Scientist: The target is a Brevundimonas protein annotated as containing the C-terminal domain of McjB, the microcin J25-processing protein. Where does our 65-residue minibinder sit on it?

The target sequence is: MTINDPIWCAPGVFFAQVQDDIVVLDLNADQYHCLIDAAASIETADSGALRARDEATALELISAGLATSTPQDARRPHPPSARVELDNPTGAPSPAEILQAGAALFAAGLACRGKSILDLIAADVRRAARPDEAAAAEASRIVAAARAALPWIPLEGECLQRSYQLRRLLRRHGVPVDWVFGVRTWPFGAHCWLQIGDRVVADRLERVRRYTPIMSAP

The starting binder is: MVDADMFRSGKWVAFRMPFGDQTFVAYLKISEEEGREILNGLRRSDEKNLPKTFQELVEKVKARR

The two are predicted to dock like this:
Amino acid sequence: MTINDPIWCAPGVFFAQVQDDIVVLDLNADQYHCLIDAAASIETADSGALRARDEATALELISAGLATSTPQDARRPHPPSARVELDNPTGAPSPAEILQAGAALFAAGLACRGKSILDLIAADVRRAARPDEAAAAEASRIVAAARAALPWIPLEGECLQRSYQLRRLLRRHGVPVDWVFGVRTWPFGAHCWLQIGDRVVADRLERVRRYTPIMSAP
Amino acid sequence: MVDADMFRSGKWVAFRMPFGDQTFVAYLKISEEEGREILNGLRRSDEKNLPKTFQELVEKVKARR
């Protein structure tokens, strides 16, 4: 292998540069790696292409199963950078809407227990992303129902569970969303959230902007 | 009190530690002696402040280079 040979993120493995660091998400191992100061040695691209600045680095990545010399298809781009939060709905959800949302959220909360990120990704690759403004308005109403129902659901959870619950509810109503996984360093952390285009769904813009997208699923 | 491990991976010294619901493995190109200093600091630390403690320990080691 020469330094000019192309390498790619291994299947199920995602790289992101965060300032001077490289963060790696390995969905197969359900594991985050942070390679501190590694941006000097590894160039990343959203397409999944990688370039190591020396052969030893490339061999380390391949030996660890994080990279491959086997050509990989270009990955889909992330959704646009988050710019606004989803608007509030123009009316209150009905009691029936709240109850239906609550039942769906509870079922999804039970279904996600013990599952890895890879297990939870339910992408219908046949379904094209729907434009856009109509989806946002419909989502606002569904999110309001979900927000009203959530205090009644006896399942505690962090962003992964909450994102999954809401994604499943929105998809049930035909609203396509992007599920975005982001990372930060110093301090290290990961967060996931939903977007419709550049609109953040049920999360704060200022929180989401602290993270660099590393992986997304339709 | 913190369940932290240190190991070597090639030229990297690696630290496995819990961060909330997540586990991160952080890799640094430092000596084993520097790594043990960080590990000892992590093991003495409060789990609630672990990300900040790790950041401070790494900054201390880097500042001496």

Colleague: Its third strand pairs with the target strand around Tyr32 to Cys34, while its second helix rests against target Ile36, Trp186 and Phe188. Every structure and outcome here is a computational prediction, with no measurement behind it.

Scientist: Take F24T+Y27F. Binder Phe24 packs against target Tyr32, Phe188, Gly189 and Ala190. Binder Tyr27 lies against target His33 and Leu35 and hydrogen-bonds to His33.

Colleague: That variant is far inferior to the start by the score. Thr24 reaches only Phe188, and Phe27 keeps the packing without the His33 hydrogen bond. Either loss could contribute.

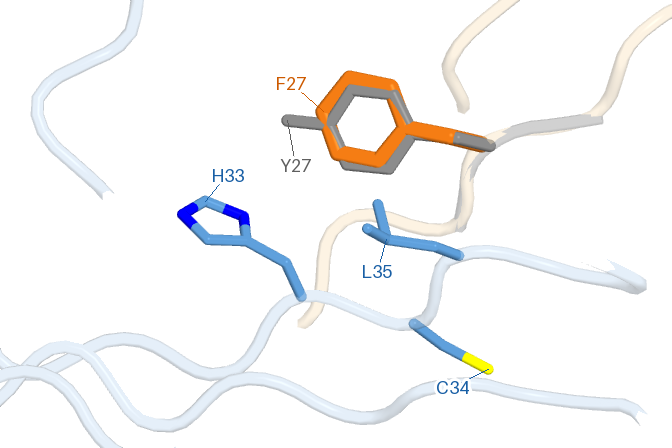
Y27F beside target His33, Cys34 and Leu35, with the old side chain gray, the new one orange and target residues blue. Here and below, any dashes link polar atoms that lie close in one sampled model; the description keeps to bonds found in a majority of the models.

Scientist: What about Y27S alone, replacing that same tyrosine?

Colleague: It is superior by the score and becomes the running best. Ser27 retains the His33 hydrogen bond and backbone pairing with target Cys34 and Ile36, so the ring seems dispensable. Elsewhere, binder Phe19 gains target Tyr32 and Ala190, and binder Asp21 no longer sits near the like-charged target Glu158. Those shifts may help.

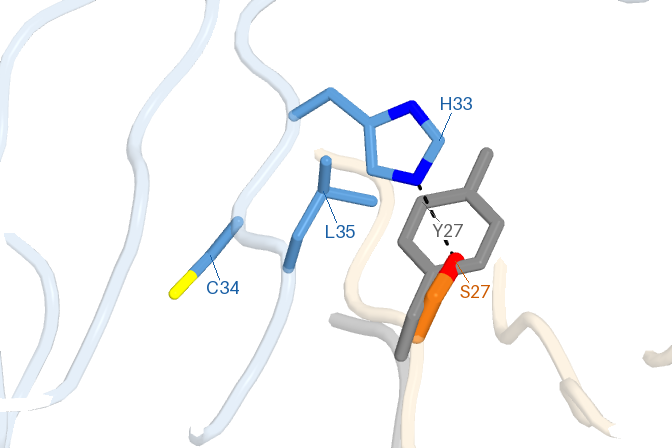
Y27S with target His33, Cys34 and Leu35.

Scientist: And D21N+V25H? Binder Asp21 grazes target Asp30, while binder Val25 packs against target Gln31 and His33 and pairs with the target's backbone.

Colleague: By the score, this is far inferior to the running best, and the binder has no reliable predicted placement. Replacing a strand-favoring valine with a larger, polar histidine might disturb the pairing, but the two mutations are not separated here.

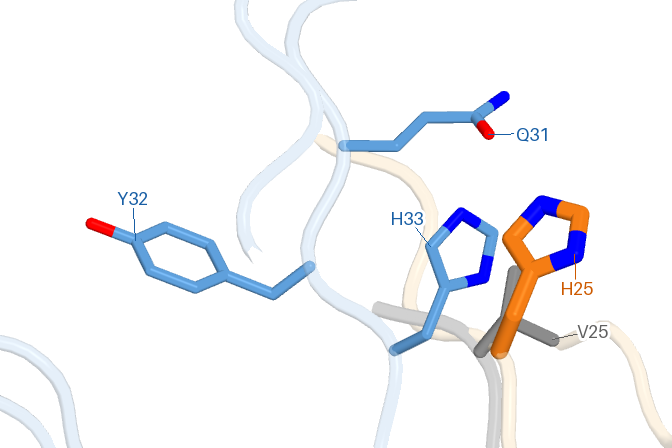
V25H with target Gln31, Tyr32 and His33.

Scientist: Binder Ala26 only brushes target His33, Cys34 and Ile36. How does A26R fare?

Colleague: It is far inferior by the score, with no dependable pose from which to read contacts. I infer that there is little room for a long side chain where the strands meet.

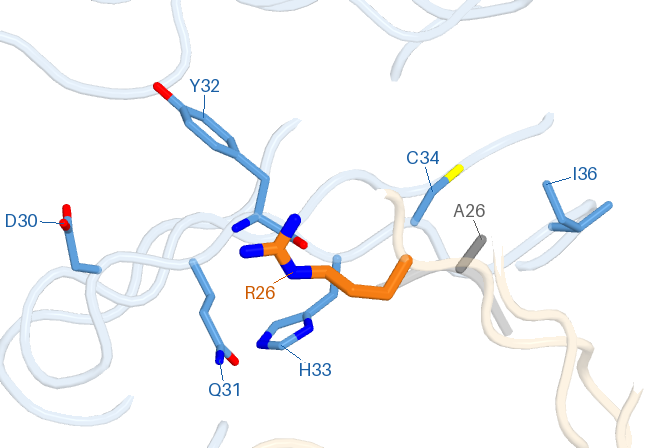
A26R with target Asp30 through Cys34 and Ile36.

Scientist: Try F24E. In the running best, binder Phe24 contacts target Tyr32, Cys34 and Phe188.

Colleague: The score makes that variant inferior. Glu24 keeps only Phe188, and binder Thr23 loses a backbone hydrogen bond to target Asp30. A carboxylate is probably a poor match for this largely nonpolar patch.

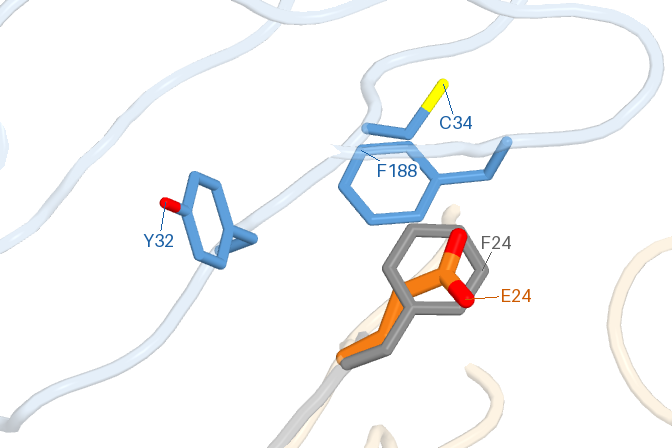
F24E with target Tyr32, Cys34 and Phe188.

Scientist: What happens with Q22Y? Binder Gln22 rests against target Asp30 and Ile117.

Colleague: It is about level by the score, so Gln22 stays. Tyr22 packs against target Asp30, Gln31 and Tyr32, apparently trading one set of contacts for a comparable one.

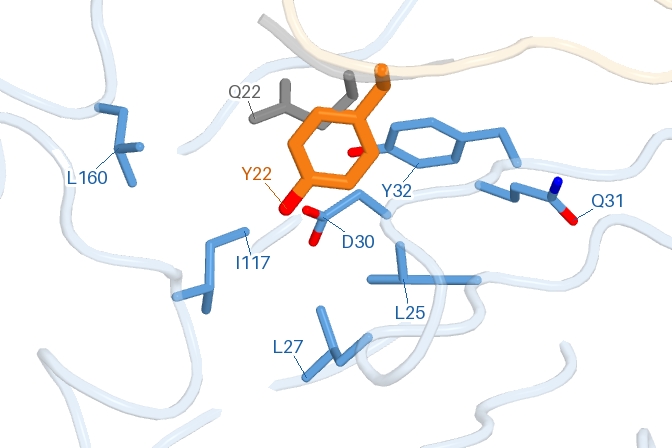
Q22Y amid target Asp30, Gln31, Tyr32, Ile117 and Leu160.

Scientist: And Q22E, at that same glutamine?

Colleague: That one is inferior by the score. Glu22 loses both contacts and merely skims target Tyr32. Its shape resembles glutamine's, so repulsion from target Asp30 is a plausible cause.

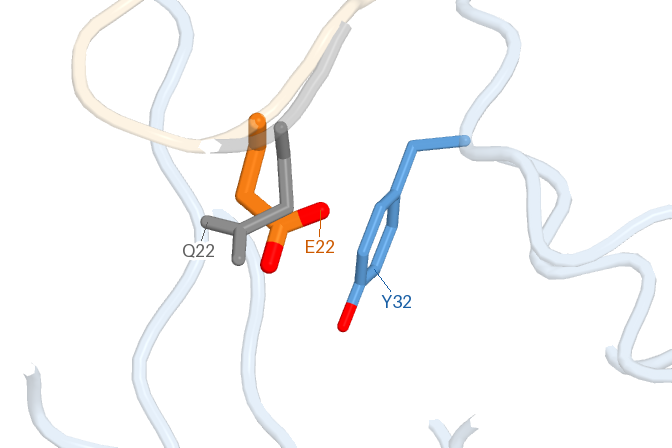
Q22E near target Tyr32, with the old binder overlaid on the new pose.

Scientist: In the binder's second helix, Pro51 touches target Phe188. What does P51M do?

Colleague: It gives a variant superior by the score, and we carry it forward alongside Y27S. Met51 still contacts Phe188, and binder Phe54 gains packing with target Trp186. Flexible, nonpolar methionine may let the helix settle against this aromatic loop.

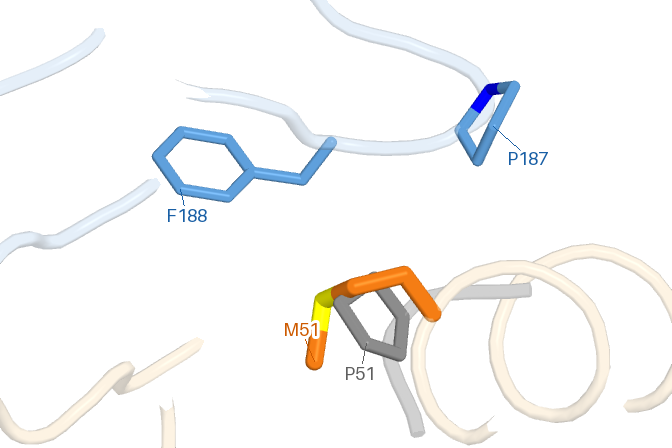
P51M with target Pro187 and Phe188.

Scientist: Consider D21N+S27F. Binder Asp21 has only marginal contact with target Asp30, and binder Ser27 hydrogen-bonds to target His33.

Colleague: The score is essentially unchanged, so neither is adopted. Asn21 remains marginal. Phe27 exchanges the hydrogen bond for packing against target His33 and Leu35, preserving the backbone pairing. Since both residues are tolerated here, suspicion for the earlier paired losses shifts toward F24T and V25H.

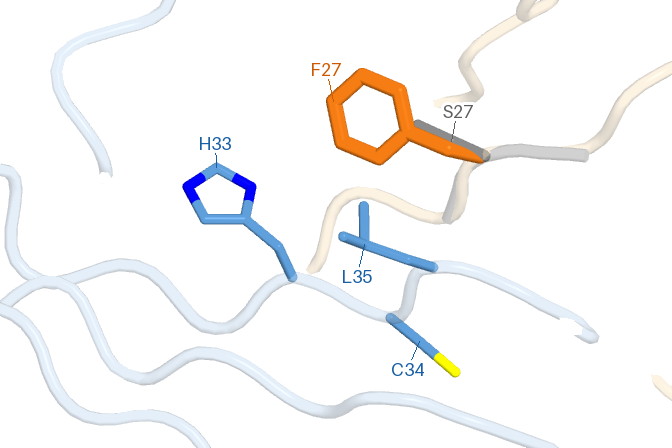
S27F with target His33, Cys34 and Leu35.

Scientist: How about K11R, in a binder loop where the lysine hardly reaches target Glu60?

Colleague: It roughly ties by the score, and Lys11 stays. Arg11 forms salt bridges with target Asp54 and Glu60, plus hydrogen bonds to target Thr57 and Glu60. Those additions bring no evident benefit, perhaps because water competes for such charged groups.

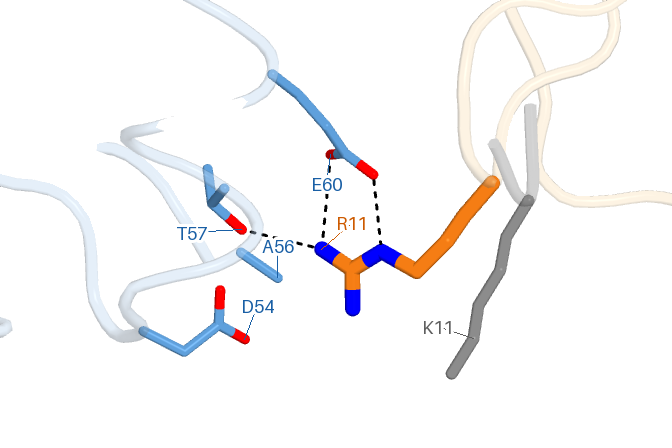
K11R with target Asp54, Ala56, Thr57 and Glu60.

Scientist: Binder Met51 lies against target Phe188. What comes of M51F?

Colleague: By the score, it is inferior. Phe51 also contacts Phe188, but binder Phe19, Gln22 and Thr23 each lose a target contact. The rigid ring may fit less easily than methionine and shift the binder.

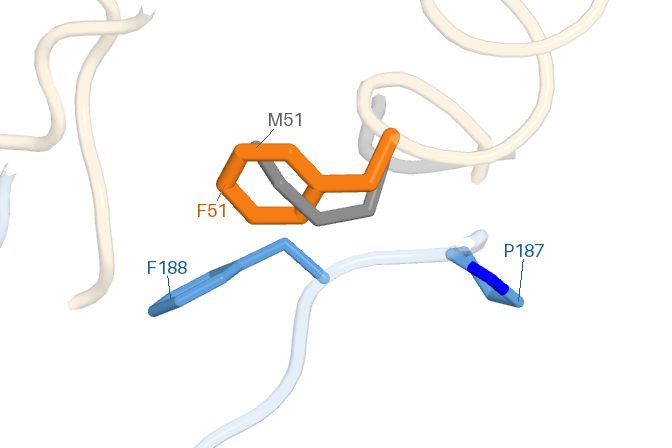
M51F with target Pro187 and Phe188.

Scientist: And L28Y, where the binder's leucine packs against target Ile36?

Colleague: The score barely moves, so we keep leucine. Tyr28 covers Ile36 too, suggesting that either side chain supplies enough nonpolar surface. Binder Gln55 gains a hydrogen bond to the target Trp186 backbone, while binder Gln22 and Thr23 each give up a contact.

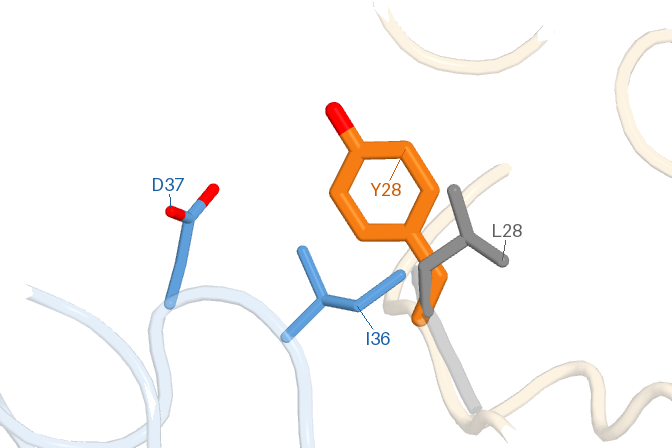
L28Y with target Ile36 and Asp37.

Scientist: Take F24L+F54L. Binder Phe24 touches target Tyr32, Cys34 and Phe188, and binder Phe54 touches target Ile36 and Trp186.

Colleague: This variant is superior by the score, and both mutations enter the running best. Leu24 packs against target Tyr32, His33 and Phe188, while Leu54 scarcely reaches Trp186. Binder Val58 gains target Ile36, and binder Trp12 gains target Ala38. Smaller hydrophobic side chains may allow a closer fit, though neither mutation can be credited alone.

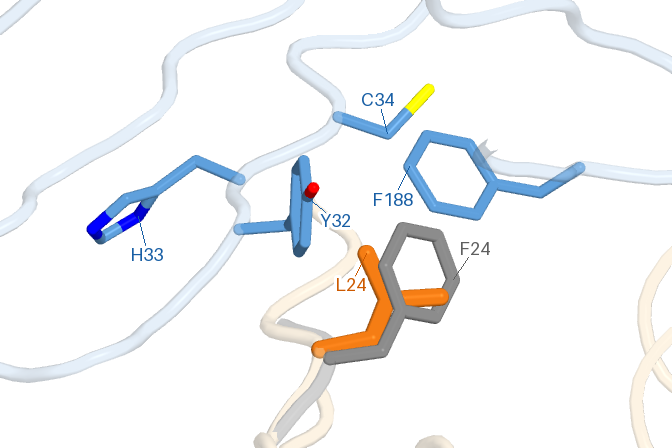
F24L with target Tyr32, His33, Cys34 and Phe188.

Scientist: What about G10P? That glycine, in a binder loop, just brushes target Glu60.

Colleague: The result is inferior by the score. Pro10 has no consistent target contact, and binder Gln22 loses its hydrogen bond to target Asp30 and its packing with Ile117. Local contacts don't explain this well, but proline may restrict a loop shape that glycine allows.

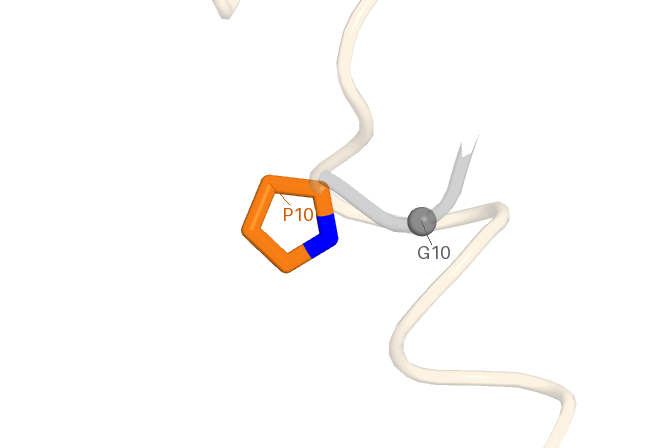
G10P with the old binder overlaid on the new pose and no target residue near enough to draw.

Scientist: Binder Thr23 hydrogen-bonds to target Gln31 and pairs with the target Tyr32 backbone. How does T23R compare?

Colleague: It is about equal by the score, and threonine stays. Arg23 loses the Gln31 bond but keeps the backbone pairing, which seems to matter more here.

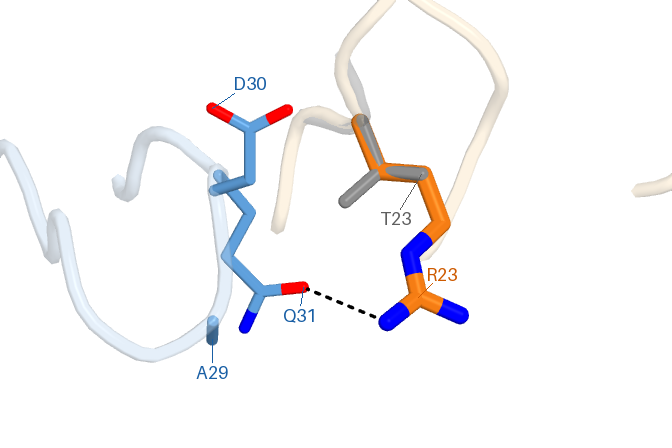
T23R with target Ala29, Asp30 and Gln31.

Scientist: And A26L+L28R? Binder Ala26 lightly touches target Cys34, and binder Leu28 contacts target Ile36.

Colleague: That variant is far inferior by the score. Leu26 packs against Cys34, and Arg28 keeps Ile36 while adding a salt bridge to target Asp37. However, binder Gln22, Leu24 and Gln55 each lose a contact. Crowding at position 26 would fit the A26R result, but Arg28 could also be responsible.

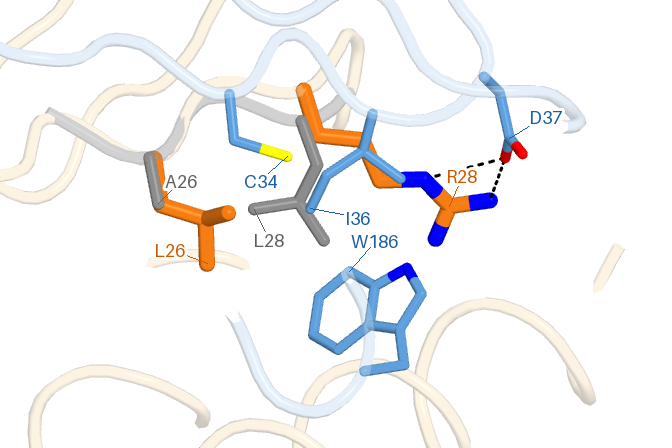
L28R and A26L with target Cys34, Ile36, Asp37 and Trp186.

Scientist: Which design is best overall?

Colleague: The one carrying F24L+Y27S+P51M+F54L. It is far superior to the start by the score, and its interface is confidently predicted.

Its sequence is: MVDADMFRSGKWVAFRMPFGDQTLVASLKISEEEGREILNGLRRSDEKNLMKTLQELVEKVKARR

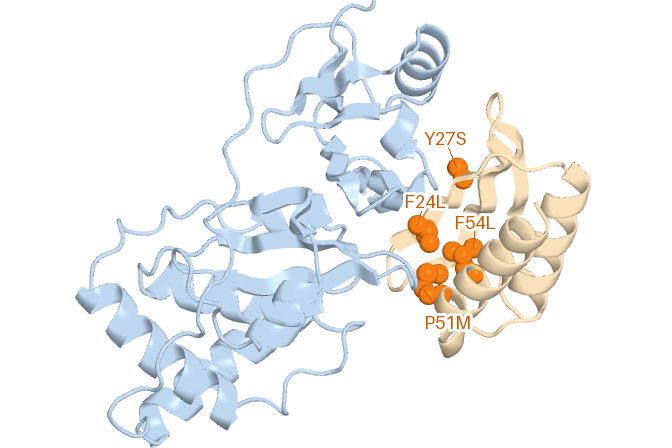
The final complex, with the target pale blue, the binder pale orange and side chains changed from the start as orange spheres.

Scientist: So what does this target want from a binder?

Colleague: The predictions favor a strand whose positions 23, 25 and 27 pair with the backbone of target Tyr32, Cys34 and Ile36. Valine suits binder position 25, while 23 and 27 tolerate quite different side chains. They also favor nonpolar cover for target Tyr32, Ile36, Trp186 and Phe188, supplied by binder Phe19, Leu24, Leu28, flexible Met51 and Val58, with leucine at 54 accompanying Leu24. Binder position 22 does best uncharged and position 26 small. Around this core, the model retains hydrogen bonds from binder Trp12 to target Glu60 and binder Gln55 to the target Trp186 backbone, plus a salt bridge from binder Lys62 to target Asp37.

In the binder, the predictions argue against glutamate at 22 or 24, bulk at 26, phenylalanine at 51 and proline at 10, and less certainly against threonine at 24 and histidine at 25. Extra salt bridges alone should not be expected to strengthen binding.